Researcher: The target comes from Pseudomonas pyoverdine sidechain peptide synthetase III, L-Thr-L-Ser component: MPAPDATQLQRQYVAPSTEQEQQMAAIWADVLKVQRVGLTDDFFELGGHSLLATQLIARIHTGLGIDIPLRLIFEKPQLNEFIQAFASSGLSLTEDGLSDIEKMMNEMAGI

The starting design is a 64-residue minibinder: SPEKERLKRAIREIARRYGVSEGLEQQLYRAVDEGDENRVWVLLAKFAPNLSPKEQREMFSYLL

The predicted pose of the binder on its target:
Amino acid sequence: MPAPDATQLQRQYVAPSTEQEQQMAAIWADVLKVQRVGLTDDFFELGGHSLLATQLIARIHTGLGIDIPLRLIFEKPQLNEFIQAFASSGLSLTEDGLSDIEKMMNEMAGI
Amino acid sequence: SPEKERLKRAIREIARRYGVSEGLEQQLYRAVDEGDENRVWVLLAKFAPNLSPKEQREMFSYLL
């Protein structure tokens, strides 16, 4: 028998495609104790609440080494919006990590 | 600073509407004075289980 249509639960699953999207979706799924998280899923609609939001931020710190303010999940509760705000705010890789990459690329260009 | 005053006004409204204890309210003001906005969010997140999910979203909206 086919499973009930997920659209009856609000929205269609939109699969994460980039590595960053997949990593973040996996962290959300682990915190929320759900099987999967799509790009248009809302943290709070999937059963998230304030304490789980604090756990999410802690897991992102542990897993990715990034400090994200708790405010962000309340401000941008959809996974795609959360990822995009995080990337655009400069909260991605550490400045040291990006600087190291830029130095490496400059050295390679000296060929 | 205007941002600190905004946050203090939001905290006062939250305390009035949701019954935040005097002790927690003082911790929140201290966090604002110290420039630790994220601590404001974290302290309220620990209080928030006293509220329904809808009330939690409403309460945090005062800070945005």

How does it sit?

Modeller: Mainly on its third and fourth helices. Its Trp41 lies against target Leu70, Arg71 and Phe74, and its Phe60 against target Ser50 and Phe74. Binder Gln56 hydrogen-bonds to that serine, while binder Glu37 forms a salt bridge with the arginine. All structures and outcomes here are computed, with nothing made or measured.

Researcher: The first round mutates binder glutamate 37 and asparagine 38 to tyrosine. How does binding compare?

Modeller: It is predicted to be far worse, with no reliable pose. Glu37 loses the charge that paired with target Arg71, and a bulky ring replaces Asn38, which hydrogen-bonded to the target's Leu70 backbone. Either could matter.

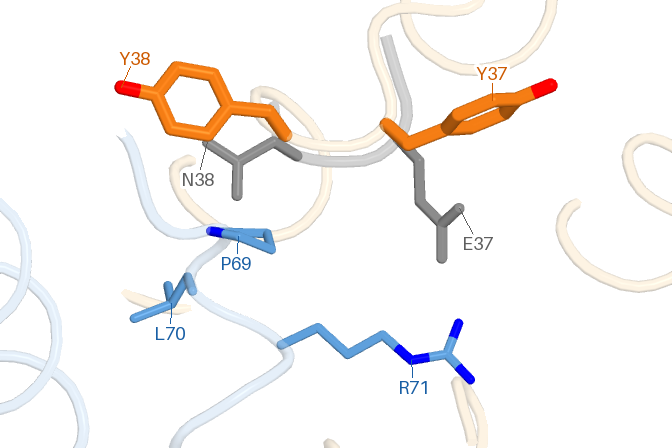
Tyr37 and Tyr38 overlaid on the earlier pose near target Pro69, Leu70 and Arg71, with old side chains gray, new ones orange and target residues blue. Here and below, any dashes link polar atoms that lie close in one sampled model; the text goes by what most predictions agree on, which may be fewer bonds.

Researcher: Would glutamate 37 to tryptophan, proline 49 to valine and arginine 57 to tyrosine help or hurt?

Modeller: Hurt badly, the prediction says, leaving placement uncertain. The salt bridge is again forfeited, but Arg57's contact with target Phe44 and Pro49's slight touch on target Ser50 could also be affected.

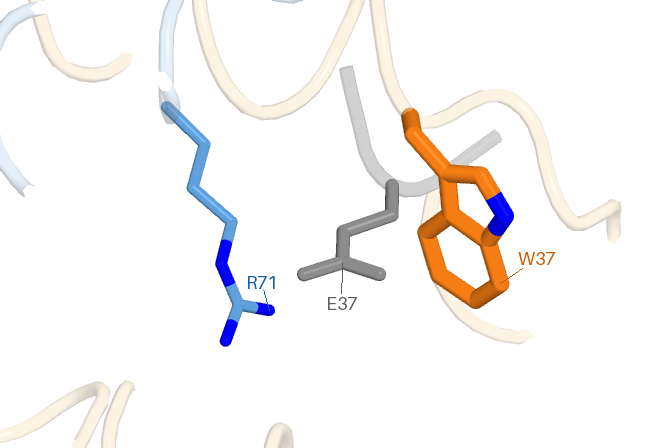
Trp37 overlaid on the earlier pose near target Arg71.

Researcher: My colleague thinks alanine 45 to aspartate with leucine 64 to methionine weakens binding. True?

Modeller: Yes, greatly, as modelled, and no dependable pose emerges. Ala45's backbone hydrogen-bonded to target Ser50, perhaps too close for a charged side chain. Leu64 rested against target Arg71 and Glu75.

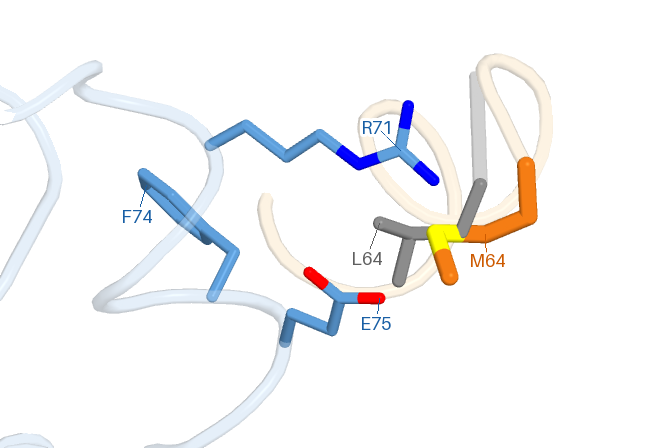
Met64 overlaid on the earlier pose near target Arg71, Phe74 and Glu75.

Researcher: How does leucine 63 to tryptophan with leucine 64 to tyrosine compare with the running best?

Modeller: Predicted binding is far worse, with no settled arrangement. Leu63 only grazed target Arg71, while Leu64 leaned on it. Large rings may crowd this edge.

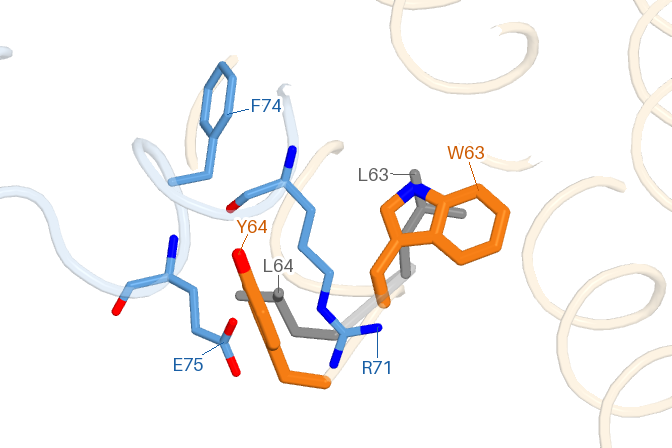
Trp63 and Tyr64 overlaid on the earlier pose near target Arg71, Phe74 and Glu75.

Researcher: Would glutamate 37 to aspartate with glutamine 56 to threonine be better or worse?

Modeller: Much worse in the prediction, and the pose is uncertain. Both shorten polar side chains. Aspartate may fall short of target Arg71, or branched threonine may miss Gln56's hydrogen bonds to target Ser50.

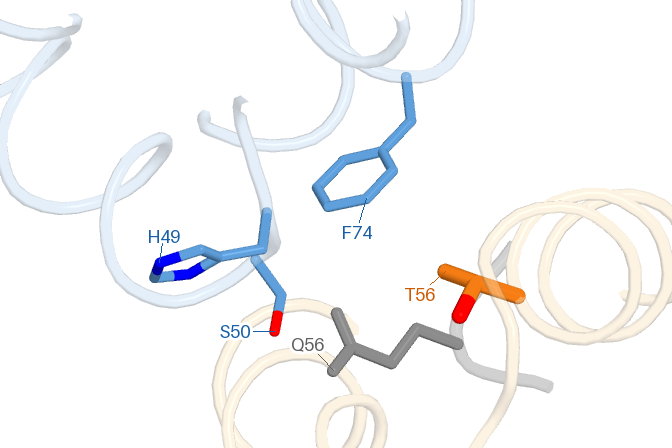
Thr56 near target His49, Ser50 and Phe74.

Researcher: Is my colleague right to expect poorer binding from lysine 46 to leucine, alanine 48 to leucine and leucine 64 to phenylalanine?

Modeller: Yes, far poorer predicted binding, without a trustworthy pose. Lys46 had no consistent contact and Ala48 just brushed target Ser50. Added hydrophobic bulk brings no evident benefit, though the culprit is unclear.

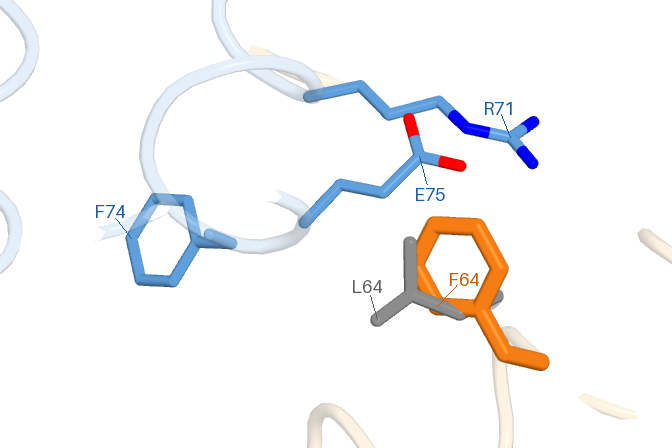
Phe64 overlaid on the earlier pose near target Arg71, Phe74 and Glu75.

Researcher: After arginine 6 to lysine, alanine 45 to serine and leucine 63 to methionine, how does the binder fare?

Modeller: Far worse, computationally, with its position unresolved. Lysine retains Arg6's positive charge near the like-charged target Arg71. Serine adds a hydroxyl near target Ser50. These are mild mutations, and the old contacts don't explain such a drop.

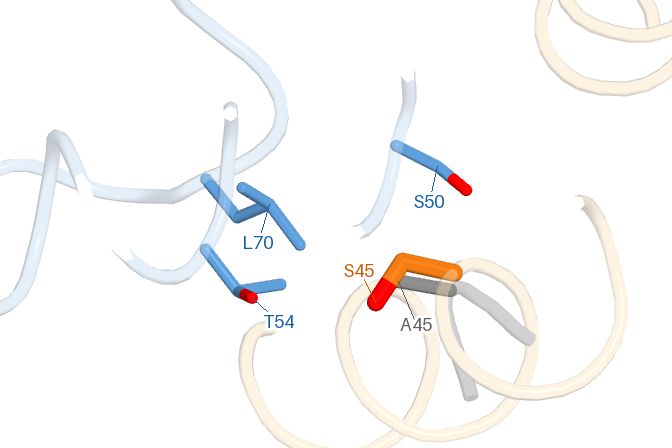
Ser45 near target Ser50, Thr54 and Leu70.

Researcher: Would alanine 45 to glutamate with phenylalanine 60 to leucine strengthen or weaken binding?

Modeller: Weaken it sharply, as predicted, with no credible pose. Leucine lacks Phe60's ring against target Ser50 and Phe74, and glutamate puts charge at a close contact. Their effects can't be separated.

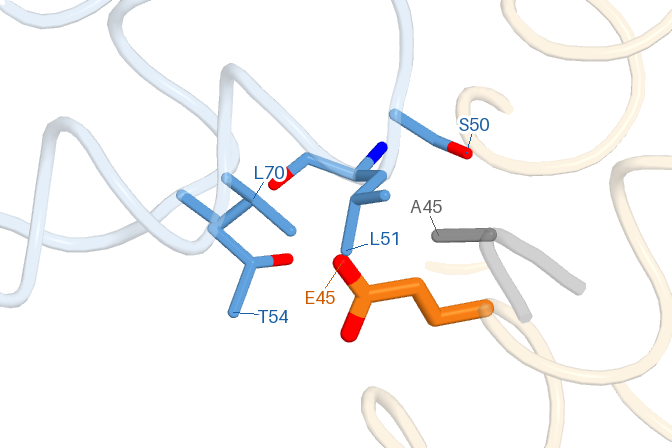
Glu45 near target Ser50, Leu51, Thr54 and Leu70.

Researcher: Do alanine 48 to lysine, glutamine 56 to isoleucine and leucine 64 to lysine reduce binding, as my colleague suspects?

Modeller: Yes, a large reduction is predicted, and placement is unreliable. Isoleucine's side chain cannot hydrogen-bond to target Ser50, and Lys64 might repel target Arg71. The starting design remains the running best.

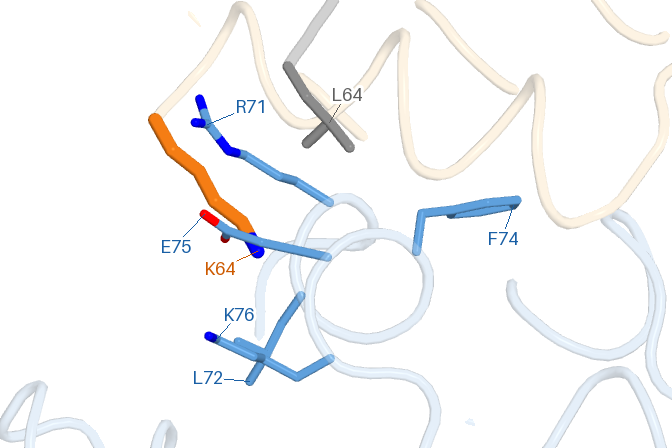
Lys64 overlaid on the earlier pose near target Arg71, Phe74 and Glu75.

Researcher: How does valine 42 to methionine with glutamine 56 to aspartate compare?

Modeller: It is predicted to bind better, becoming the running best. Val42 only skimmed target Leu70, whereas the longer methionine rests against it and target Thr54. Asp56 keeps the hydrogen bonds to target Ser50, including its backbone, and adds close packing. A carboxylate is a good acceptor for such bonds, though either mutation could drive the gain.

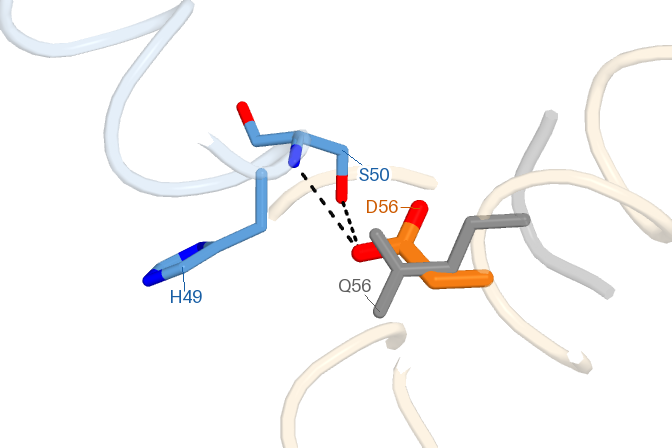
Asp56 near target His49 and Ser50.

Researcher: Would alanine 10 to glycine, tyrosine 18 to phenylalanine and tryptophan 41 to tyrosine make that design worse or better?

Modeller: Better, by prediction, so all three carry forward. Positions 10 and 18 have no lasting target contact. Tyr41 covers target Leu70, Arg71 and Phe74 as tryptophan did, suggesting a smaller ring suffices. Binder Leu64 trades target Arg71 for Phe74, which binder Arg57 leaves. These contacts don't clearly explain the improvement.

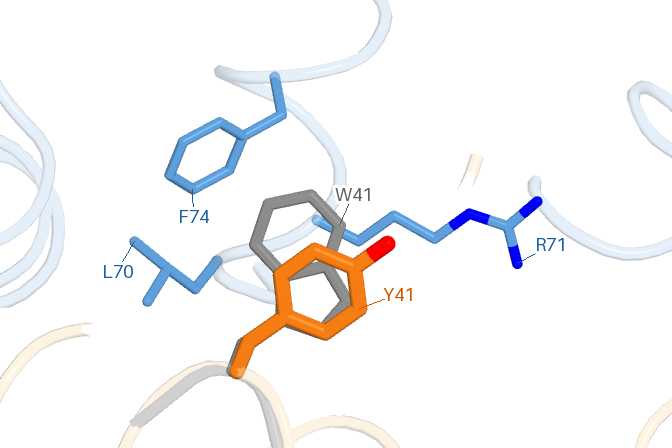
Tyr41 near target Leu70, Arg71 and Phe74, with the old binder overlaid on the new pose.

Researcher: My colleague expects weaker binding from glutamine 27 to glutamate, methionine 42 to valine and proline 49 to alanine. Do you?

Modeller: No, predicted binding is stronger, making this the running best. The restored Val42 meets target Met104 and Met108 instead of Thr54 and Leu70. Binder Asn38 gains target Ile101, binder Arg39 gains Met104, and binder Glu37 lies against Arg71. Position 49 gives up target Leu51, and 27 stays uninvolved. Covering the hydrophobic helix around Met104 plausibly helps, but no mutation is isolated.

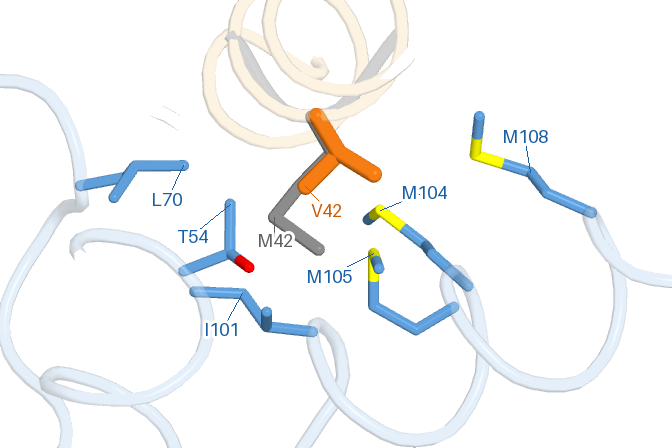
Val42 near target Leu70, Met104 and Met108, with the old binder overlaid on the new pose.

Researcher: How does valine 42 to glutamine with lysine 46 to glutamate compare with the running best?

Modeller: Predicted binding is worse. Gln42 leaves the target methionines and only brushes Leu70. Lys46 lay along target Met108 and hydrogen-bonded to its backbone, while glutamate merely grazes target Leu51. Binder Asn38 and Arg39 also lose that helix. It seems to suit a nonpolar residue at 42 and a hydrogen-bond donor at 46.

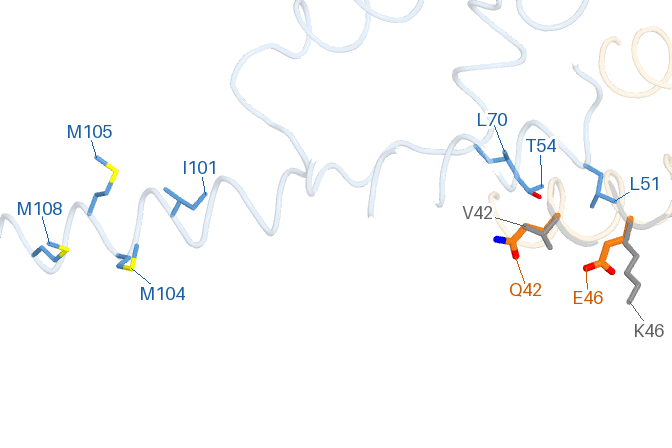
Gln42 and Glu46 near target Leu51, Leu70, Met104 and Met108.

Researcher: Would arginine 39 to alanine, leucine 43 to tyrosine and alanine 45 to glutamate help or hurt?

Modeller: Hurt greatly in the prediction, and the pose shifts. Position 39 loses target Met104 and position 43 loses target Met108, while binder Asn38 and Val42 also release that helix. Glu45 still meets target Ser50 and Leu51, as alanine did, so lost hydrophobic packing may be the larger cost.

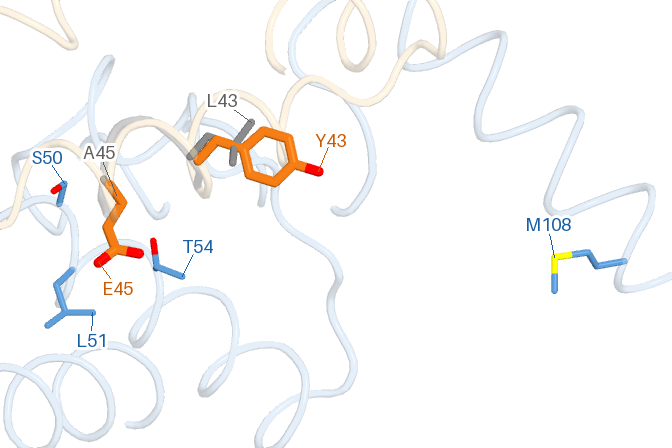
Tyr43 and Glu45 near target Ser50, Leu51, Thr54 and Met108.

Researcher: Is asparagine 38 to aspartate with arginine 39 to lysine a weaker binder, as my colleague believes?

Modeller: No, predicted binding is comparable, and the running best stays. Asp38 preserves the hydrogen bond to the target's Leu70 backbone and the contact with its Ile101. Lysine, like arginine, offers target Met104 a long aliphatic stem.

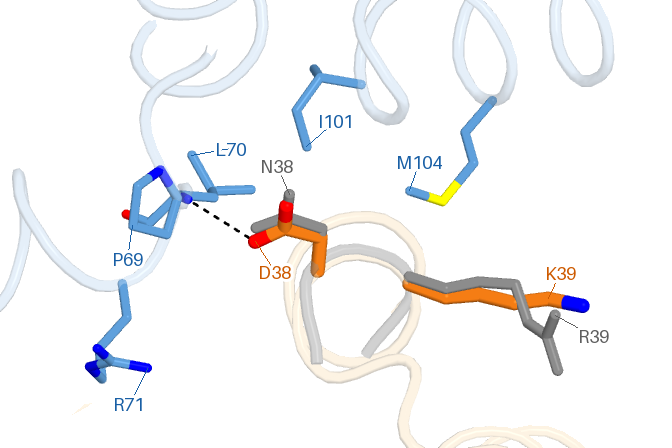
Asp38 and Lys39 near target Leu70, Ile101 and Met104.

Researcher: How does the binder fare after alanine 45 to tyrosine and lysine 46 to threonine?

Modeller: Far worse in predicted binding, with no convincing pose. Tyrosine may not fit where alanine nestled against target Ser50 and Leu51, and threonine probably lacks lysine's reach to target Met108.

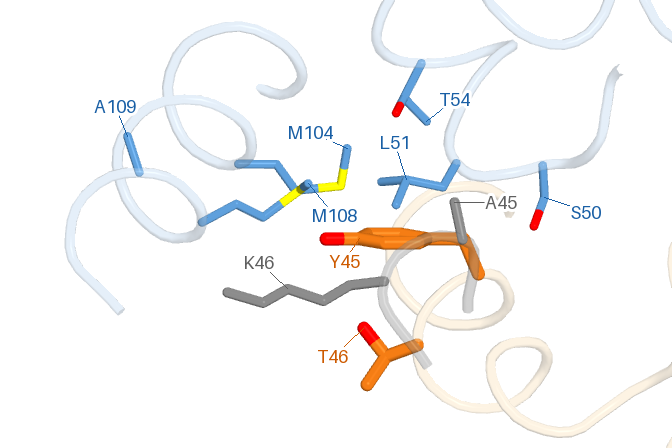
Tyr45 and Thr46 near target Ser50, Leu51 and Met108.

Researcher: Which design is best overall?

Modeller: The one from round twelve: SPEKERLKRGIREIARRFGVSEGLEQELYRAVDEGDENRVYVLLAKFAANLSPKEDREMFSYLL

It differs from the start by Gly10, Phe18, Glu27, Tyr41, Ala49 and Asp56, and is predicted to bind far better, with a confidently modelled interface.

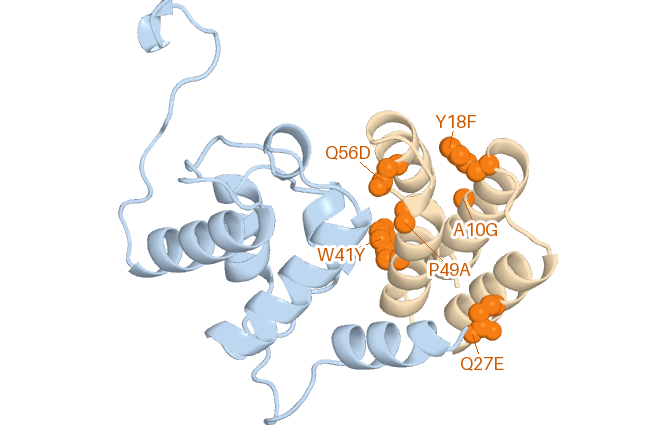
The final complex, target pale blue and binder pale orange, with side chains that differ from the start as orange spheres.

Researcher: What does this target want from a binder?

Modeller: The predictions favor aromatic rings at binder positions 41 and 60 against target Phe74, with Leu64 alongside. They favor glutamates at 3 and 37 pairing with target Arg71, and compact hydrogen-bond acceptors at 38 and 56 for target Leu70's backbone and Ser50. Binder Arg57 covers target Phe44.

For the target's Met104 and Met108, they favor aliphatic residues at binder 42 and 43, flanked by arginine or lysine at 39 and lysine at 46.

They argue against enlarging binder Ala45, replacing Glu37 or Leu64, and losing contact with that methionine-bearing helix. Mutations always came in groups, so each individual preference remains an inference.